The target is DsbA from Streptomyces, a disulfide bond formation protein. Its site spans helices and loops, where exposed hydrophobic side chains lie among acidic ones.

Target sequence: MNETTGRRAVLDVWCDLQCPDCHRAESDLLALRERFGEALEIRRRHFPLASHPHALAAAQAAEEAYAQGRGDAYWTALLARTADLGARGTVVLLEVARDLGLDADEVDTALIDGRHMLMVDADQAEGEALGVSGTPTYVIGGTRLDGGRSQEGLRERIAEIAESLLDQPSGL

Starting design, a 77-residue helical minibinder: MKKKKKELEKLRKEFKEIMEEYYEEAKALGIGEYFSNFFEQKYFRADEIESVKKLEKIRNRFENYMKQFLIIRKENQ

Predicted complex (target, then binder):
């Protein structure tokens, strides 16, 4: 067993699925994934903002999409429709589910019965404890970076921290 | 059938009462704004469920979730 393959940097990204800034951030996350491969673990974390009336429902729908095996596709597709979600609400969540071949009736049931709310709340509480107050917010190597309305320079800054973490001796 | 319609209306009323109770508890814990849209949407959607069996299943899951959630929130305050 090669122990050197255990080196990883972890990037947590707190995201609101009704937030257009989170949509704009997707290309940077893709670029970071392409650059670092398996050395950088990118974890999507829920942070539904109270100012976005459909964000909490969207988080629950995304978790149900994960339970049905298409969570990453659902997350990406839904973020491309933040304005539509804001205008039309939960019907958009079901349209995206149907477009991806999910069981949309079960997605709708999950929105009502709250089955994913504890997981969503745990993500949000962890983010709040780390000082997250807006989206997207990145945490890597103990550093919090606020992505808000501007993503300029953030991909490069995240990459610098990731490189620093990957160059450190094992044991952190 | 009048009996199924009455049973459905009773269950809808019970579910709405459960939602109101948990929403008031969430407000007392200072997290009511976090759930305000969630509870309002569920409240109106109870009337959209036309199956007694489905509504019973949803109510039971909701109640189990809210009990666990509020216990955890009280302990972690």
């Amino acid at each position: 067993m090669n122990e050197t393959t255990g080196r990883r940097a972890v990037l947590d990204v707190w995201c609101d699925l009704q937030c257009p800034d989170c949509h704009r951030a997707e290309s940077d996350l893709l670029a970071l994934r392409e650059r670092f491969g398996e050395a950088l673990e990118i974890r999507r974390r829920h942070f539904p903002l109270a100012s976005h009336p459909h964000a909490l429902a969207a988080a629950q729908a995304a978790e149900e999409a994960y339970a049905q095996g298409r969570g990453d596709a659902y997350w990406t597709a839904l973020l491309a429709r933040t304005a539509d979600l804001g205008a039309r609400g939960t019907v958009v969540l079901l349209e995206v589910a149907r477009d991806l071949g999910l069981d949309a009736d079960e997605v709708d049931t999950a929105l009502i019965d709250g089955r994913h709310m504890l997981m969503v709340d745990a993500d949000q509480a962890e983010g709040e404890a780390l000082g997250v107050s807006g989206t997207p917010t990145y945490v890597i190597g103990g550093t919090r970076l606020d992505g808000g309305r501007s993503q300029e320079g953030l991909r490069e800054r995240i990459a610098e921290i990731a490189e620093s973490l990957l160059d450190q001796p094992s044991g952190l | 059938m009048k009996k199924k319609k009455k049973e459905l209306e009773k269950l809808r009323k019970e579910f709405k009462e459960i939602m109101e109770e948990y929403y008031e508890e969430a407000k007392a814990l200072g997290i009511g704004e976090y759930f305000s849209n969630f509870f309002e949407q569920k409240y109106f959607r109870a009337d959209e469920i036309e199956s007694v069996k489905k509504l019973e299943k949803i109510r039971n899951r909701f109640e189990n979730y809210m009990k666990q959630f509020l216990i955890i929130r009280k302990e972690n305050q």

All structures and binding outcomes here are computed, not measured. Each candidate is made from the baseline, the best design so far, and compared with it.

Candidate 1 is Gln41Lys/Lys54Arg. In binder helix 2, Gln41 hydrogen-bonds to target His54 and the Pro53 backbone; in helix 3, Lys54 grazes target Thr109. The variant is expected to lose affinity and is dropped. It has no reliable pose, so the loss of glutamine's hydrogen bonds is only a possible cause.

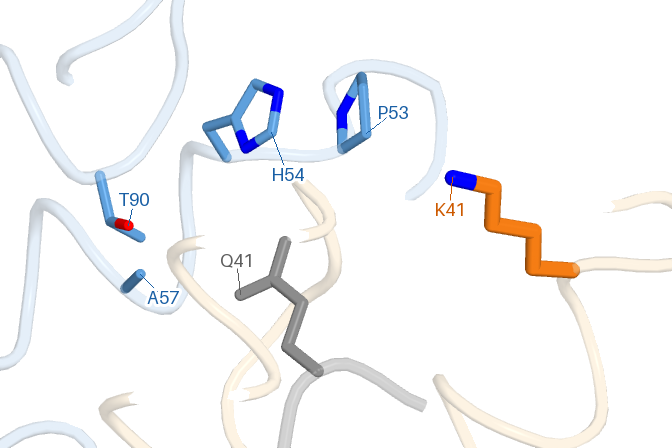
Gln41Lys overlaid on the earlier pose, with the old side chain gray, the new one orange, and target residues including Pro53 and His54 blue. In every panel, a dashed line is a polar contact in that particular model; some don't hold up in repeat predictions, and the text doesn't count them.

Candidate 2 is Phe38Leu/Arg61Met. Phe38, in helix 2, rests against target Leu56, Gln60 and Met117. Arg61, in helix 3, forms salt bridges with target Glu106 and Asp113, close to the target's like-charged Arg115. Summary of the prediction: a setback, so the baseline stands. The pose is uncertain, but leucine may cover the hydrophobic patch less fully than a ring.

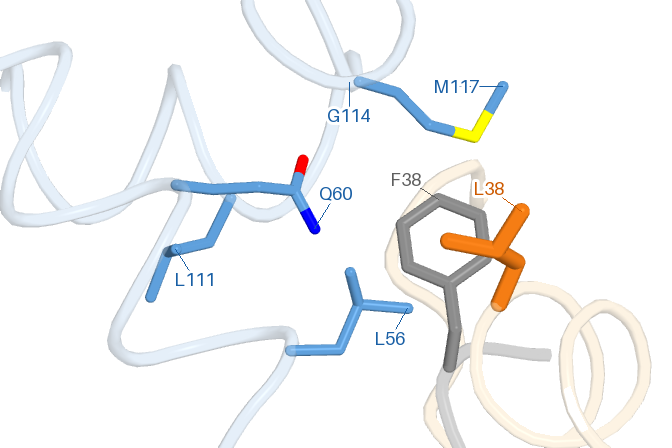
Phe38Leu near target Leu56, Gln60 and Met117.

Candidate 3 is Tyr23Phe/Lys42Gln. Tyr23, in helix 1, has no persistent target contact. Lys42, in helix 2, lies against target Leu111 and Ile112 and hydrogen-bonds to the Leu111 backbone. Predicted affinity goes up sharply, and both substitutions enter the baseline. Gln42 keeps the packing without the hydrogen bond, and binder Met66 reaches target Met117. A neutral amide may be cheaper to bury than a charge, though Phe23 could contribute indirectly.

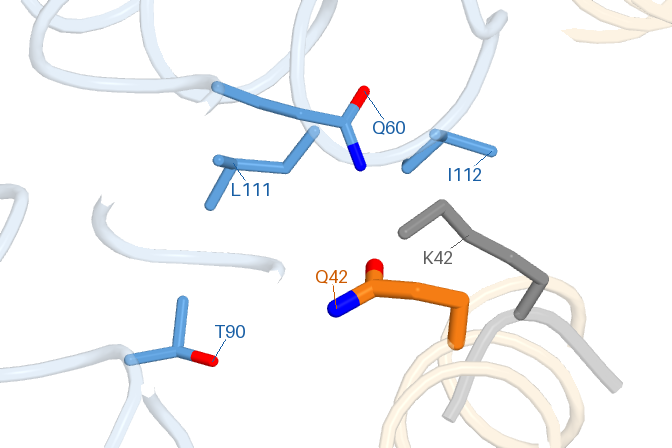
Lys42Gln beside target Leu111 and Ile112.

Candidate 4 is Tyr43Ile/Ile72Val. Tyr43, in helix 2, makes no lasting contact, while Ile72, in helix 3, touches target Leu118. The pair boosts modelled affinity and is carried forward. Val72 still meets target Leu118, Ile43 stays off the interface, and binder Gln42 loses its packing against target Leu111. These contacts do not explain the gain.

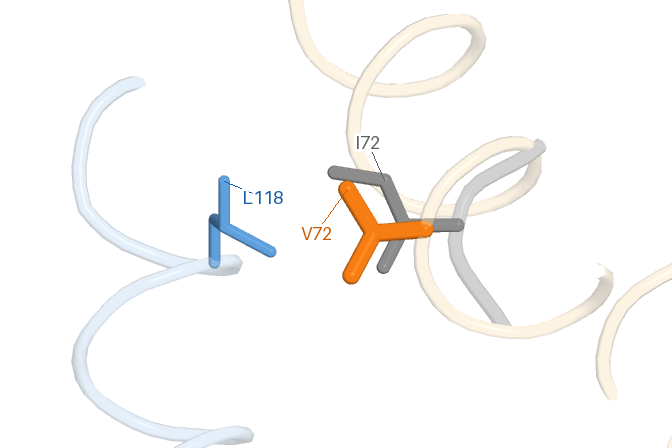
Ile72Val beside target Leu118.

Candidate 5 is Gly32Ser/Tyr65Asn. Gly32 is a loop residue without a regular partner; Tyr65, in helix 3, covers target Asp113, Gly114 and Arg115. Assessed computationally, the binder performs about like the baseline, which is retained. Asn65 touches target Gly114 and Arg115 and hydrogen-bonds to the Asp113 backbone, perhaps offsetting the lost ring.

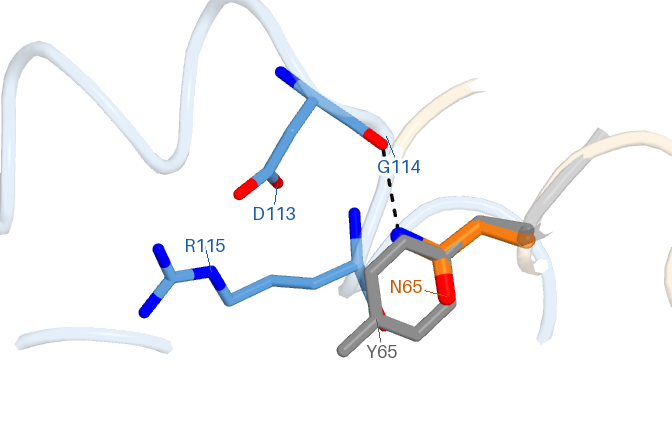
Tyr65Asn with target Asp113, Gly114 and Arg115.

Candidate 6 is Arg45Ser/Gln68Arg. Arg45, in helix 2, forms a salt bridge with target Asp108 and leans on Ile112; Gln68, in helix 3, brushes target Leu118. Computed for this pair: much weaker binding, and neither substitution is kept. No dependable pose emerges. Serine has neither arginine's charge nor its reach, a plausible cause, although the effect of Arg68 is not separated.

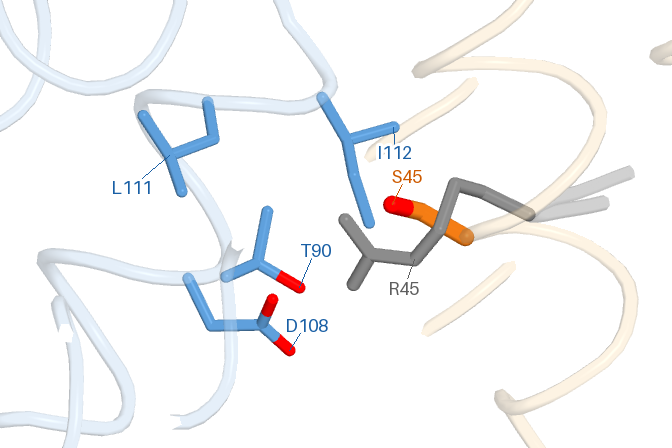
Arg45Ser near target Asp108 and Ile112.

Candidate 7 is Phe15Met/Gln41Asn. Phe15, in helix 1, contacts target Ile112, and Gln41 hydrogen-bonds to the target's Pro53 backbone. The variant is predicted to lose affinity and is set aside. Asn41 bonds to both that backbone and target His54, but Met15 only skims target Ile112. Thinner hydrophobic packing may outweigh the added hydrogen bond.

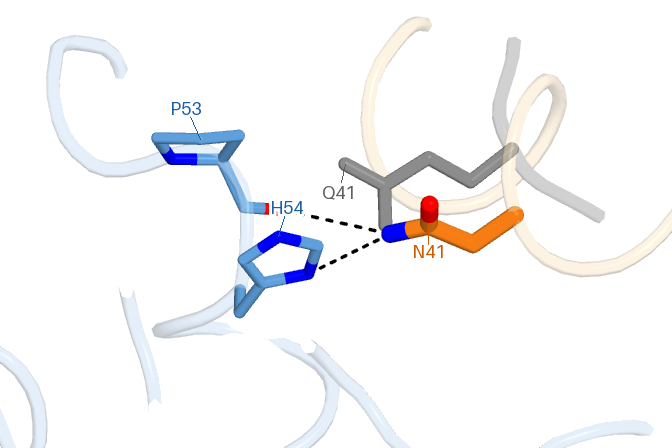
Gln41Asn beside target Pro53 and His54.

Candidate 8 is Arg45Asn/Arg73Tyr. Arg45 pairs with target Asp108, and Arg73, in helix 3, packs and pairs with target Asp121. Summary of the modelling: a large setback, leaving the baseline unchanged. The binder cannot be placed with confidence. Neither replacement can form a salt bridge, which suggests that at least one of these charge pairs matters.

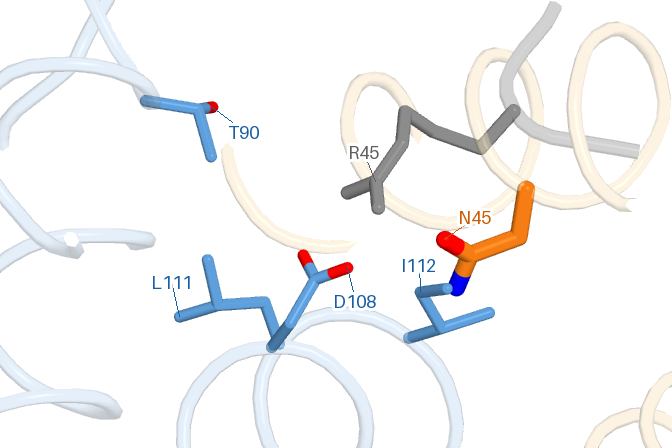
Arg45Asn overlaid on the earlier pose, near target Asp108 and Ile112.

Candidate 9 is Ile31Arg/Gln41Glu. Loop residue Ile31 lightly touches target Asp121, while Gln41 bonds to the target's Pro53 backbone. Predicted affinity goes down, and the pair is dropped. Arg31 gains salt bridges to target Asp121 and Glu128, but Glu41 merely grazes target His54. A carboxylate cannot donate a hydrogen bond to a backbone carbonyl, and the new bridges may not repay that loss.

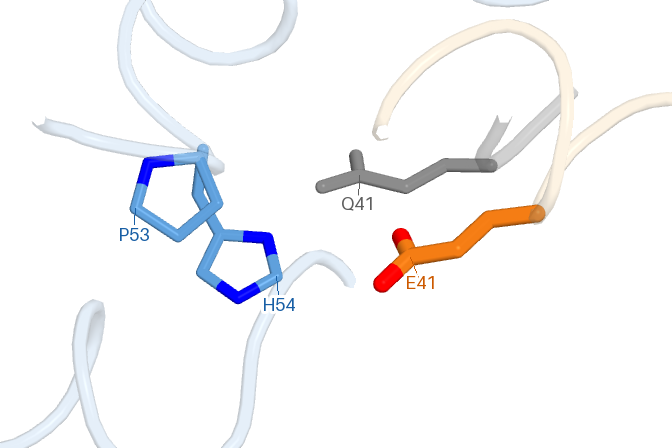
Gln41Glu beside target Pro53 and His54.

Candidate 10 is Gln42Glu/Arg61Gln. Gln42 sits loosely against target Leu111 and Ile112; Arg61 bridges to target Glu106 and Asp113. The substitutions compromise predicted affinity and are not kept. Glu42 contacts target Leu111, and Gln61 touches target Asp113 with both bridges gone. An acid beside hydrophobic residues may be costly, as may a more negative binder facing an acidic surface.

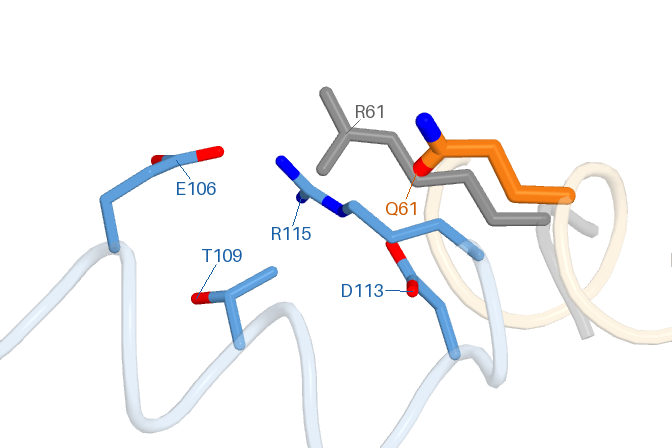
Arg61Gln near target Glu106, Asp113 and Arg115.

Candidate 11 is Tyr34Ala/Phe69Leu. Tyr34, in helix 2, contacts target Pro48, Ala50, Leu56 and Gln124 and hydrogen-bonds to Asp121. Phe69, in helix 3, covers target Met117, Leu118 and Asp121. Assessed in the model, the binder outperforms the baseline and replaces it. Ala34 retains only target Pro48, and Leu69 keeps target Met117 and Leu118. Binder Phe35, Phe38 and Phe39 gain contacts with target Val120, Ala57 and Met117, respectively. Less bulk may let these rings settle closer.

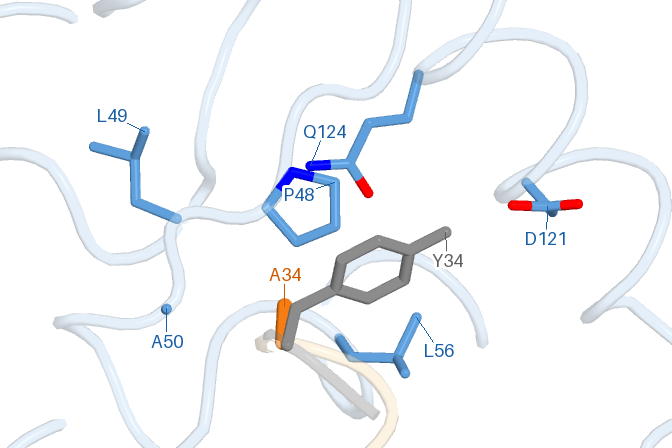
Tyr34Ala among target Pro48, Ala50, Leu56, Asp121 and Gln124.

Candidate 12 is Phe15Leu/Tyr65Arg. Phe15 rests on target Ile112, and Tyr65 on target Gly114 and Arg115. Computed for this pair: far weaker binding, so the baseline stays. Leu15 loses its contact, Arg65 bonds to the target's Asp113 backbone, and the pose shifts, costing helix 2 contacts with target Pro48, Ala50 and Leu111. Lost packing at position 15 or repulsion between binder Arg65 and target Arg115 could be responsible.

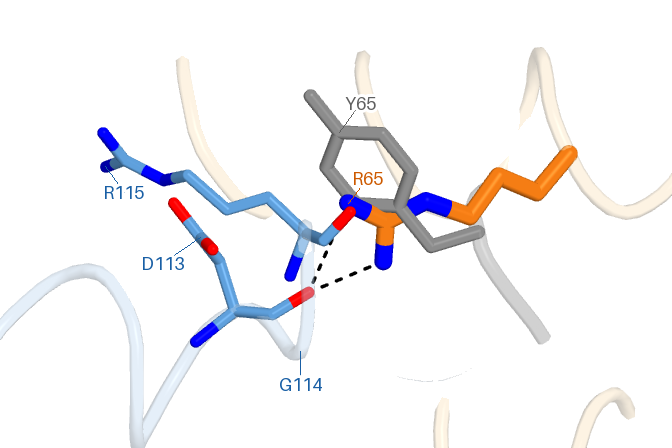
Tyr65Arg with target Asp113, Gly114 and Arg115.

Candidate 13 is Ala34Glu/Phe39Tyr, both in helix 2. Ala34 touches target Pro48, and Phe39 touches target Met117. The variant is expected to lose much affinity and is discarded. Glu34 only brushes target Ala50 and Gln124, and Tyr39 has no stable contact. Despite new contacts elsewhere, binder Phe35 leaves target Val120 and Asp121. Added bulk and polarity probably disturb the seating of this helix.

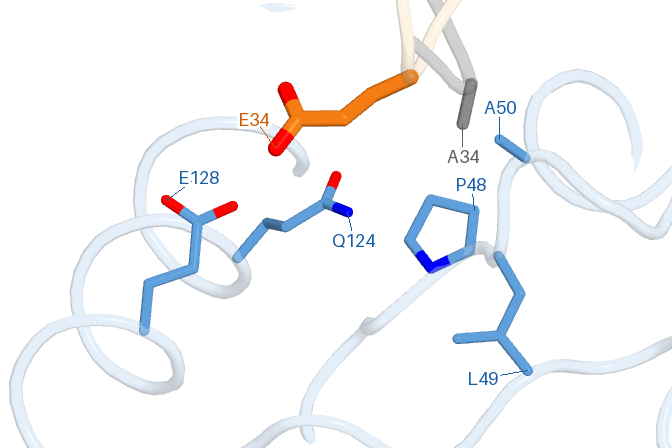
Ala34Glu near target Pro48, Ala50 and Gln124.

Candidate 14 is Arg45Asp/Arg73Glu. The two arginines form salt bridges with target Asp108 and Asp121, respectively. Summary of the prediction: a severe setback, and nothing is carried forward. There is no trustworthy pose, but keeping the old one would put acids opposite acids, likely turning attraction into repulsion.

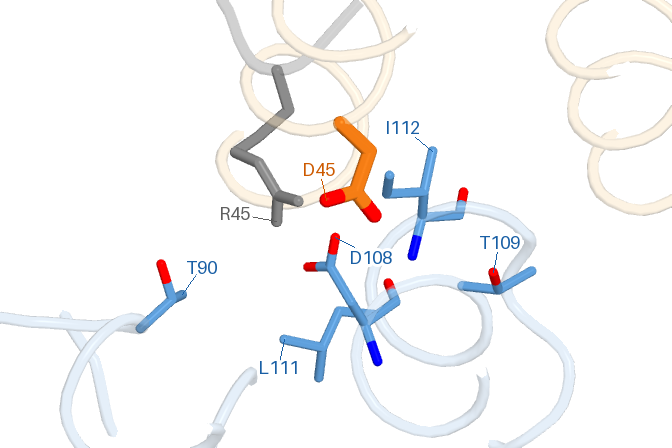
Arg45Asp overlaid on the earlier pose, near target Asp108 and Ile112.

Candidate 15 is Phe62His/Arg73Phe. Phe62, in helix 3, lies against target Asp113, and Arg73 pairs with target Asp121. Predicted affinity goes down steeply, and the baseline holds. The pose is unresolved. Removing Arg73 again accompanies a large loss, though a more polar ring at position 62 could also weaken packing.

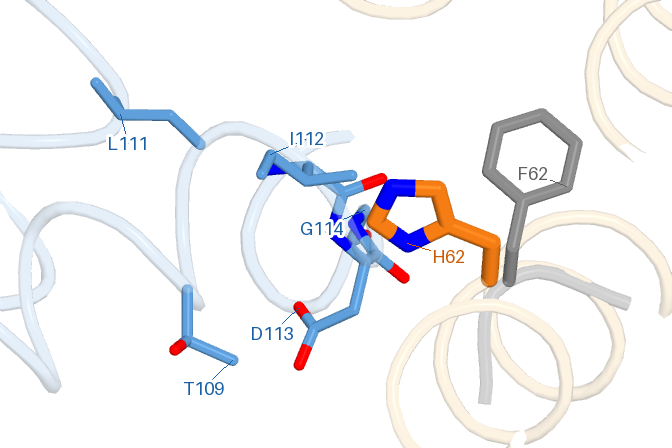
Phe62His overlaid on the earlier pose, near target Ile112, Asp113 and Gly114.

Candidate 16 is Ala34Glu/Phe38Val. Ala34 meets target Pro48, while Phe38 spans target Leu56, Ala57, Gln60 and Met117. The pair severely compromises modelled affinity and is dropped. Glu34 touches target Leu56 and hydrogen-bonds to Gln124, but Val38 keeps only target Leu56. Binder Phe35 loses target Val120 and Asp121, as in the other Glu34 candidate. Glutamate may displace that ring, while valine seems too small for its patch.

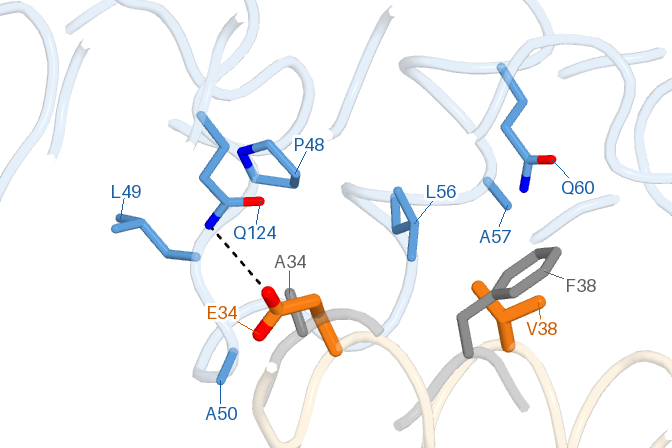
Ala34Glu/Phe38Val with target Pro48, Leu56, Ala57, Gln60 and Gln124.

Candidate 17 is Phe35Leu/Met66Asp. Phe35, in helix 2, contacts target Leu56, Met117, Val120 and Asp121; Met66, in helix 3, has no consistent contact in this baseline. Assessed computationally, the binder falls far below the baseline, which is kept. Leu35 retains only target Met117 and Asp121, and binder Phe38 moves off target Leu56 toward Ile112 and Gly114. The smaller side chain may loosen the hydrophobic cluster, and Asp66 may add an unfavorable charge nearby.

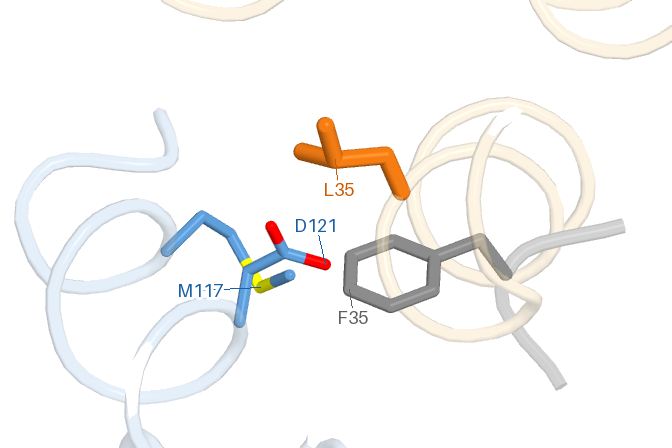
Phe35Leu near target Met117 and Asp121, with the old binder overlaid on the new pose.

Candidate 18 is Arg61Ala/Tyr65Asn. Arg61 bridges to target Asp113 while close to target Arg115, and Tyr65 lies over target Gly114 and Arg115. Computed for this pair: tighter binding, and both substitutions are adopted. Ala61 still touches target Asp113; Asn65 bonds to that residue's backbone and keeps the loop contacts. Since Asn65 was neutral alongside Ser32, relief of repulsion from target Arg115 may contribute. Methionine and glutamine also removed this charge, but in losing pairs, so alanine's size or the partner substitution could matter.

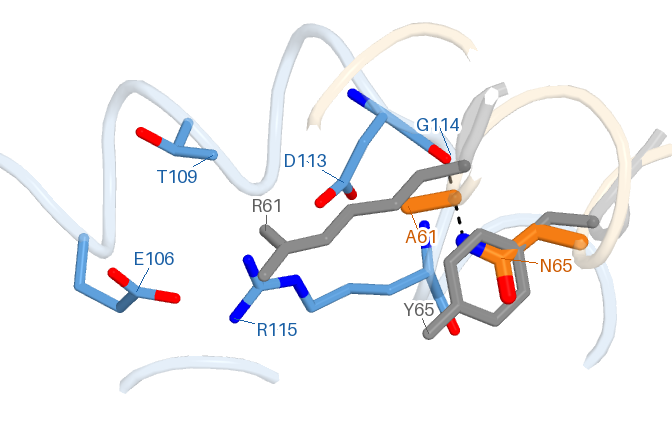
Arg61Ala/Tyr65Asn with target Asp113, Gly114 and Arg115.

Candidate 18 is the best design overall, with a confidently modelled interface and far better predicted binding than the start. It carries Tyr23Phe/Tyr34Ala/Lys42Gln/Tyr43Ile/Arg61Ala/Tyr65Asn/Phe69Leu/Ile72Val.

Final sequence: MKKKKKELEKLRKEFKEIMEEYFEEAKALGIGEAFSNFFEQQIFRADEIESVKKLEKIRNAFENNMKQLLIVRKENQ

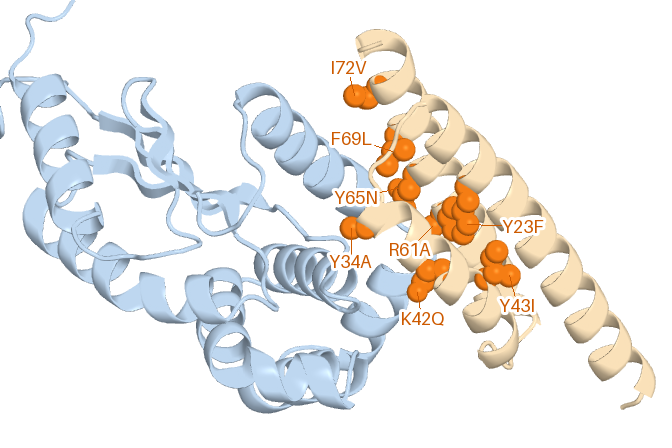
The final complex, with the target pale blue, the binder pale orange, and side chains that differ from the start as orange spheres.

The predictions favor an aromatic center, with binder Phe35 and Phe38 over target Leu56 and Met117, supported by Phe39. Binder Phe15 and the untested Ile58 cover target Ile112, and binder Phe62 rests on target Asp113. Positive charges flank this packing: binder Arg45 pairs with target Asp108, and binder Arg73 with target Asp121.

Around these, the predictions favor modest binder side chains: alanine at 34 and 61, leucine at 69 and valine at 72. Neutral amides suit 41, 42 and 65, with Gln42 and Asn65 bonding to the backbone of target Leu111 and Asp113 in the final model. They disfavor replacing the central rings or Phe15, removing the flanking arginines, and placing charge at 34, 41, 42, 65 or 66. An extra hydrogen bond or salt bridge does not by itself ensure a predicted gain. Because every substitution came with a partner, each single-position preference remains an inference.